# Minibinder variants against ribonuclease HII

The binder covered an exposed β-strand of ribonuclease HII and parts of the neighbouring helices, a surface that mixes hydrophobic and charged side chains. The enzyme cleaves the RNA in RNA–DNA hybrids.

Target sequence: MLVLGIDEAGRGACIGPMVIAGVLVRKQDEGRLKKLGVRDSKELSPSQRKRLAKEIEKIAKDIIIQKIGPCRIDAYRKEGINLNQLECMKFADIINLLSPDLAIVDCPQVSTGKFEKFLKKMLRVKTELKVENYAERWPAVAAASIIAKVKRDSEIEELKKKYGFRGSGYPGDPETQEWLENWIKNHKDFPDCVRKTWENVKELKKSRFSLLAWLKRI

Starting minibinder, 69 residues: MEDGNRRLVVRDEGEIYVIEFYAKEGIAYVYDEKGEIIMIYRKNIQKLLRAVREQKFGYELLSVEKLDN

Modelled complex:
């Protein structure tokens, strides 16, 4: 029996990609993941996550990592595809490719039934689904959360080197917000690493145009 | 089963993707037209290679190139 866990990292961030990971394991190997300390990535230190990512790769049958950049996220949203629909589409792609006996997915929305119904419509394989909030209690999903988080953290570190930003890349982070504010004061528009359809980003761009009072001095 | 490294070019809904298979390393990378990695597949990569060659997921296979060096 092959069990697939799916989870994402960086869904709510305004900077950097969303990363989705699928980890396929034999059912008997879920206990091995648990014994190694595989659990919700948010409960682990960065060094613990990196160490566990290596152990997950040894145990797993297959691993898929999908990276969805800010420009592509913005393009989907402008076409009317919200993040829940986007994640659901990407989860279906992983399930269809790996053809597990059981897929356990961390549901990004409150209504798991609605998400599951939409997901089932896109499946081309005979897979049993478990669609749950807080699905990281399942070792395969916790493993996926670690793989996704390690990959996203690596992507963020590269962006920090390139742009010199500090912070988590999330709207509620003061360091991230400060960096965005300083950027738009000195540039025409935000760089490609910023999700331009996020409300906090749109508000900052509107605030730049409130400098029309400044321009009226000319 | 195919042993060497491969580069496949596919079209999916009008977009071009490059898929590189590294058989010894057990890794496949999918690149978009800008050269950015958008997917990484590890371990049983022959499953992906077969799916692409058979066009199982609606991809249009444009080319296959051996990368053995």

All structures and binding effects described here were computed rather than measured. Each trial was built on the best design so far and compared with it, and replacements were carried forward only where stated.

## The paired strand and its surroundings

At the start, the binder's fourth strand paired with the target's strand through backbone hydrogen bonds, joining binder I38, I40 and R42 to target K67, I65 and I63, respectively.

Trial 1 combined E15→D and K43→W. Binder E15, on the second strand, had formed a salt bridge with target R72. The binder's loop residue K43 had hydrogen-bonded to the backbone of target E57 and A60 and rested against K61 and D62. The variant was predicted to be far less able to bind the target. It had no reliable bound position. A shorter acid or the loss of lysine's amino group could be responsible, but the two were not separated.

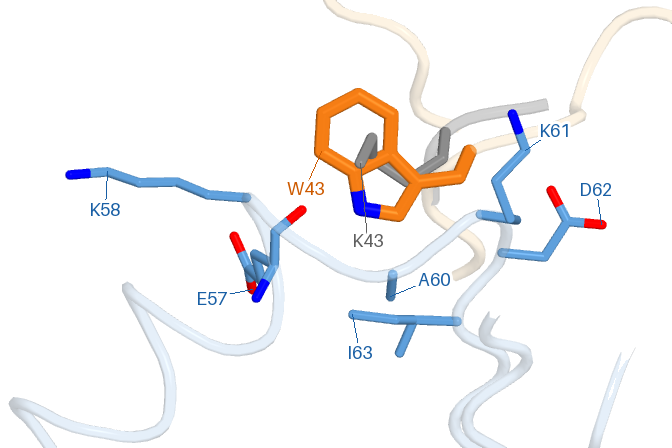
K43→W is shown with the variant laid onto the earlier design's pose, the old side chain in gray, the new one in orange, and target residues including E57, A60, K61 and D62 in blue. Here and below, any dashes link polar atoms that lie close in one sampled model; the text counts only contacts that most of the models share.

Trial 2 made I40→M in the middle of the paired strand, where isoleucine had shared a backbone hydrogen bond with target I65. Here the replacement sharply lowered predicted binding. The binder could not be placed with confidence. Side chains that branch at the β-carbon favor strands, so flexible methionine may have supported the pairing less well.

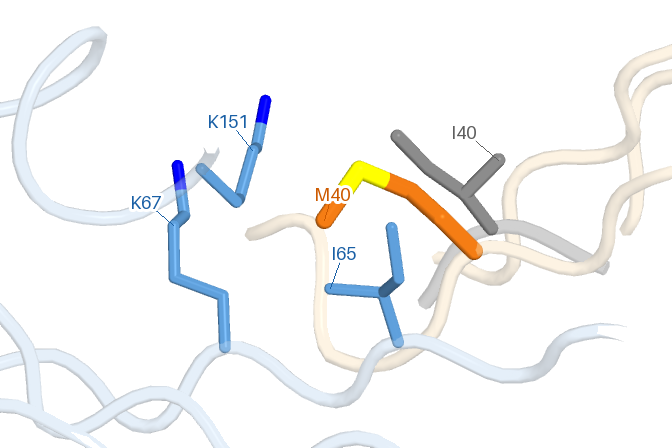
I40→M is shown with target I65, K67 and K151.

Trial 3 made N44→H in the following loop, where the asparagine's backbone had hydrogen-bonded to target D62. The replacement yielded what was expected to be a far looser binder. No dependable complex emerged. A backbone contact alone does not explain this, though asparagine may have suited the loop's turn better.

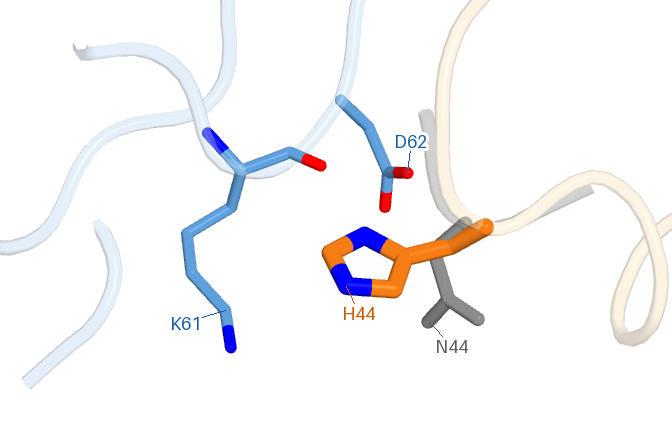
N44→H appears beside target K61 and D62.

Trial 4 made M39→Q on the paired strand, where methionine had lain against target I64. This variant was predicted to be much less able to bind. Its placement was uncertain, plausibly because a polar amide is a poor partner for isoleucine's hydrocarbon side chain.

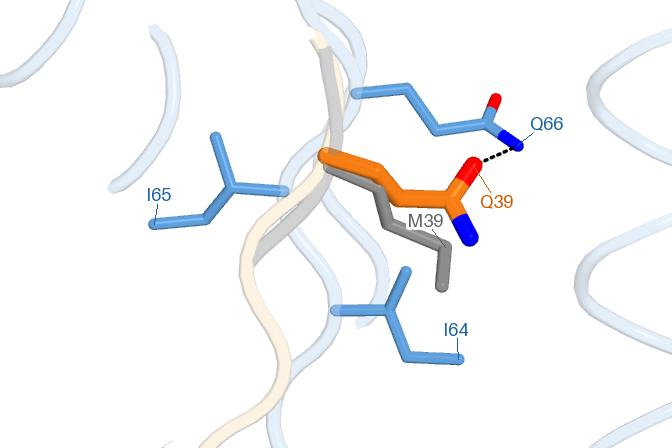
M39→Q is shown with target I64, I65 and Q66.

Trial 5 made L48→I in the binder's first helix, where leucine had touched target L97. Here computed binding fell steeply. No convincing bound arrangement was found. Isoleucine is similarly hydrophobic, so the likelier cause was its shape or its weaker preference for helices.

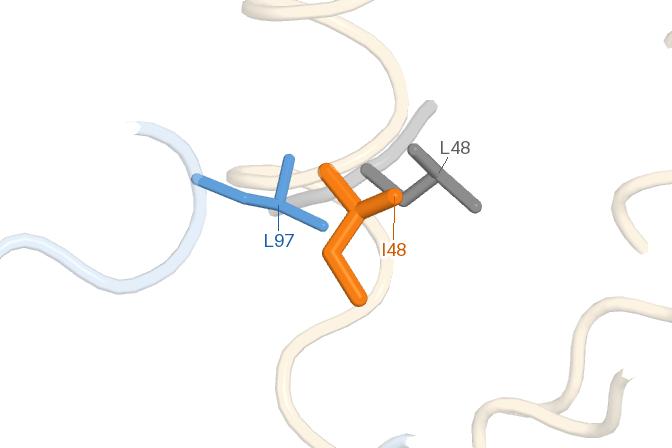
L48→I appears next to target L97.

Trial 6 made I38→V at the start of the paired strand, where the backbone had bonded to that of target K67. The replacement yielded a tighter predicted binder and was carried forward. Valine kept the bond, and elsewhere binder F57 gained contact with target R124. A smaller side chain that still favors strands may have let the binder settle differently, although the local contacts offered no explanation.

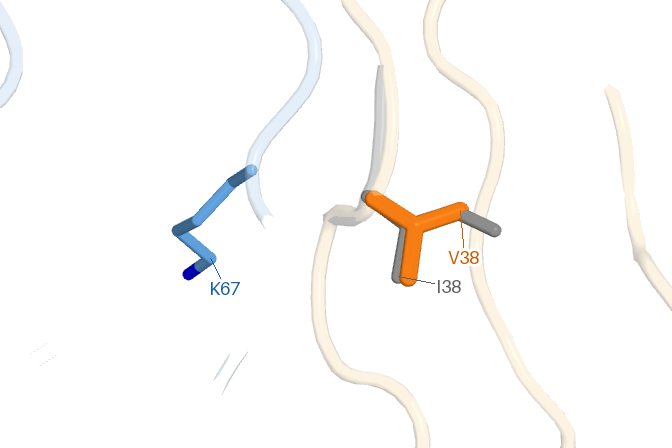
I38→V is shown with target K67.

## The hydrophobic patch and nearby salt bridges

Trial 7 made Y41→H on the paired strand. The tyrosine had hydrogen-bonded to target D62 and nestled against D62, I64, L97 and L98. The variant was predicted to be less able to bind. Histidine kept the hydrogen bond and the I64 contact but lost both target leucines, suggesting that its smaller ring could not span the patch.

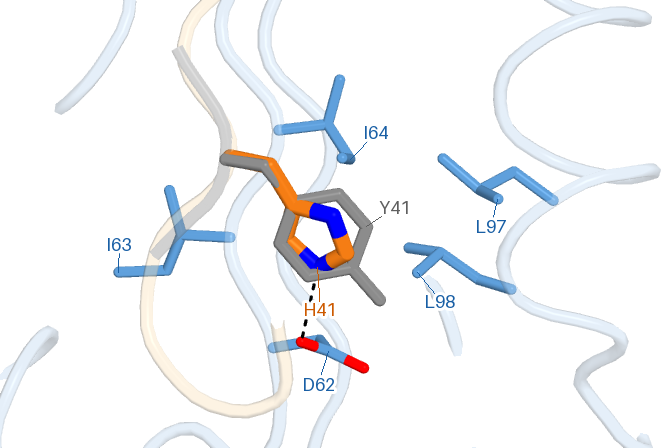
Y41→H is shown among target D62, I64, L97 and L98.

Trial 8 combined I40→L and Y41→M. Binder I40 had paired with target I65, while Y41 had reached from target D62 to the leucines. Here the pair greatly lowered modelled binding. Leucine kept the backbone bond and added packing against target I65, but methionine only grazed the patch and made no hydrogen bond to D62. Losing the tyrosine was a plausible cause, though losing the β-branch at binder position 40 may also have mattered.

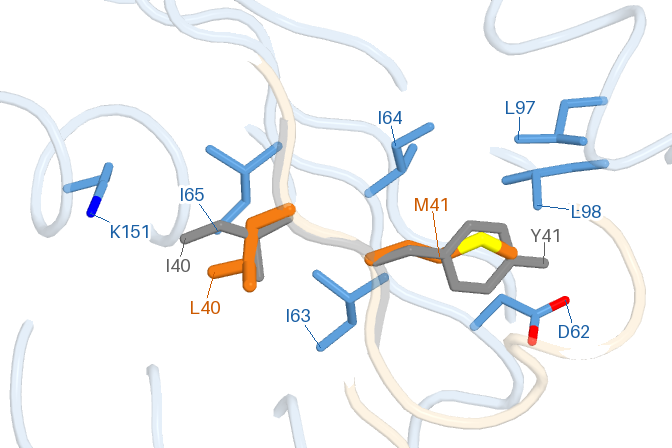
Y41→M and I40→L appear with target residues including D62, I64, I65, L97 and L98.

Trial 9 combined E15→L and R42→K. Binder E15 had formed a salt bridge with target R72. Binder R42 had lain against target E57, formed a salt bridge with it and paired with the backbone of I63. Together the replacements yielded a tighter predicted binder, and both were carried forward. Leucine made no lasting target contact, while lysine kept all of arginine's. The contacts did not explain the gain, and this trial alone could not assign it to either replacement.

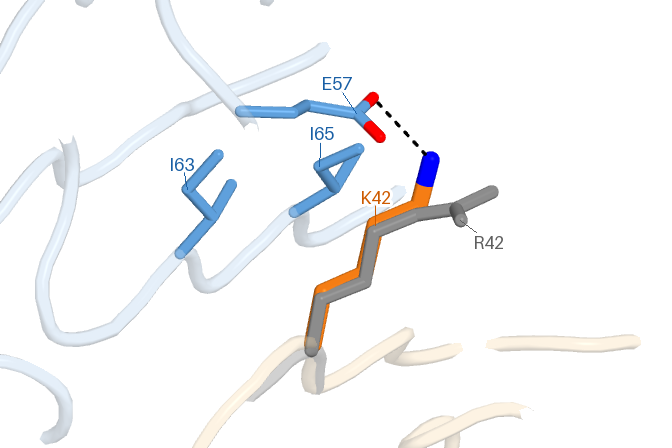
R42→K is shown with target E57, I63 and I65.

Trial 10 made Y41→R, replacing the ring that had contacted target D62, I64, L97 and L98. The variant was expected to be far less able to bind. It could not be positioned reliably. Arginine could in principle pair with target D62, but its charge probably suited the adjoining hydrophobic residues poorly.

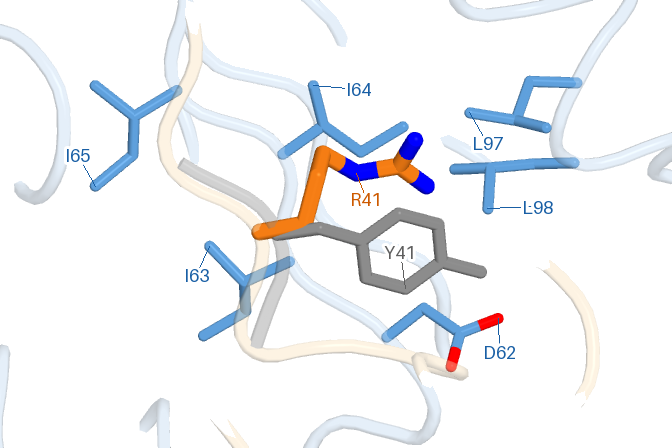
Y41→R, with the variant laid onto the earlier design's pose, is shown near target D62, I64, L97 and L98.

Trial 11 made Y41→K, at the same tyrosine between target D62 and the leucines. Here predicted binding dropped heavily. No trustworthy complex emerged, again suggesting that a flexible, charged chain could not stand in for a broad aromatic ring.

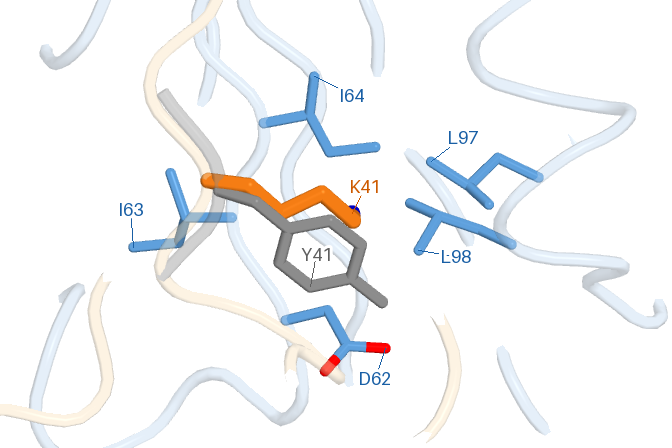
Y41→K, with the variant overlaid on the earlier design's pose, appears with target D62, I64, L97 and L98.

## The charged rim

Trial 12 made D12→R on the binder's first strand, where aspartate had made no consistent target contact. The replacement yielded a tighter computed binder and was carried forward. Arginine formed a salt bridge with target D93. Elsewhere, binder M39 gained contact with target Q66, and binder D32 lost a salt bridge with target R72. Offering a long, positive side chain to an acidic neighbour probably accounted for the gain.

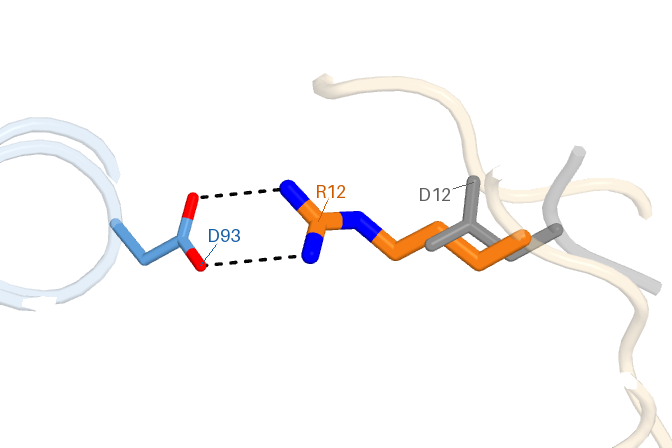
D12→R is shown with target D93.

Trial 13 made K43→E in the loop, where lysine had bonded to the backbone of target E57 and A60 and touched K61 and D62. The variant was predicted to be less able to bind. The binder shifted, with glutamate lying against target L2, L24 and K61 and its backbone bonding to K61 and D62. Salt bridges formed elsewhere, but binder I37 and V38 lost their hydrogen bonds to target K67, and binder K34 came close to that like charge. Glutamate's carboxylate cannot donate hydrogen bonds to backbone carbonyls, which may have freed the loop and disturbed the pairing.

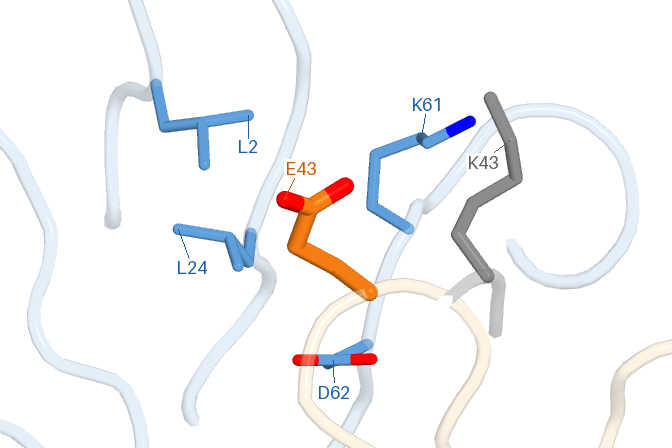
K43→E, with the old binder laid onto the new pose, is shown with target L2, L24, K61 and D62.

Trial 14 made K47→R in the first helix, where lysine had formed a salt bridge with target D62 and a hydrogen bond to the backbone of L98. Here predicted binding held roughly steady, and lysine stayed. Arginine kept both interactions and added packing against target L97 and L98, so either positive side chain appeared to serve.

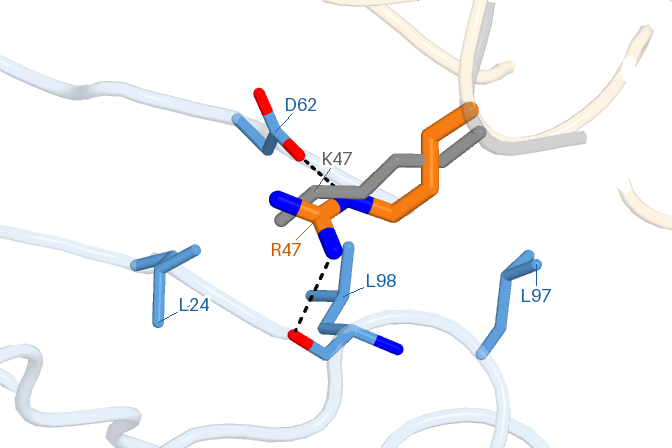
K47→R appears with target L24, D62, L97 and L98.

Trial 15 made L15→E, restoring the starting residue where leucine had only brushed target R72. The replacement yielded a binder predicted to be about equivalent to the best design so far, and leucine stayed. The salt bridge to R72 returned, but it apparently added little. This hinted that R42→K had supplied the gain in trial 9, although D12→R had been added since.

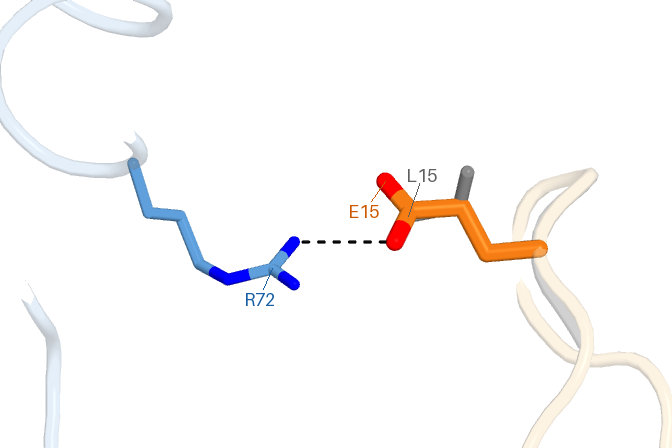
L15→E is shown beside target R72.

## The whole interface

The best design overall carried D12→R, E15→L, I38→V and R42→K. It was predicted to bind far better than the start, with a confidently modelled interface.

Final sequence: MEDGNRRLVVRREGLIYVIEFYAKEGIAYVYDEKGEIVMIYKKNIQKLLRAVREQKFGYELLSVEKLDN

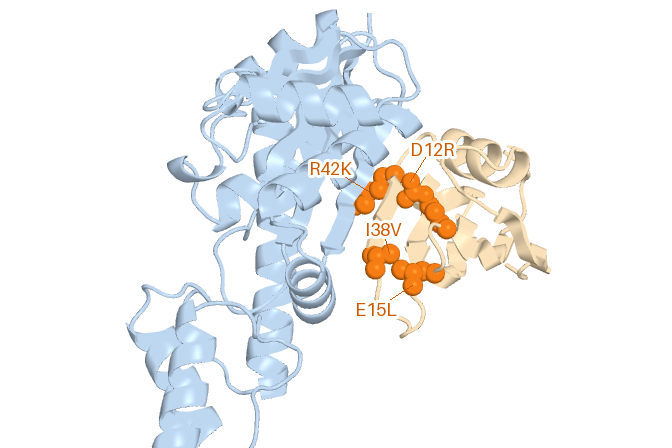
The final complex is shown with the target in pale blue, the binder in pale orange, and side chains that differ from the start as orange spheres.

The predictions favored a binder strand paired with target I63 to K67, with β-branched V38 and I40, hydrophobic M39, and Y41 joining target D62 to the hydrophobic patch. Around it they favored positive binder side chains: R12 for target D93, probably lysine at 42 for E57, K43 for the backbone of E57 and A60, and lysine or arginine at 47 for D62. Binder position 15 accepted leucine or glutamate. The binder changes to avoid were a smaller ring or a positive charge at 41, glutamine at 39, methionine at 40, glutamate at 43, histidine in place of N44 and isoleucine in place of L48.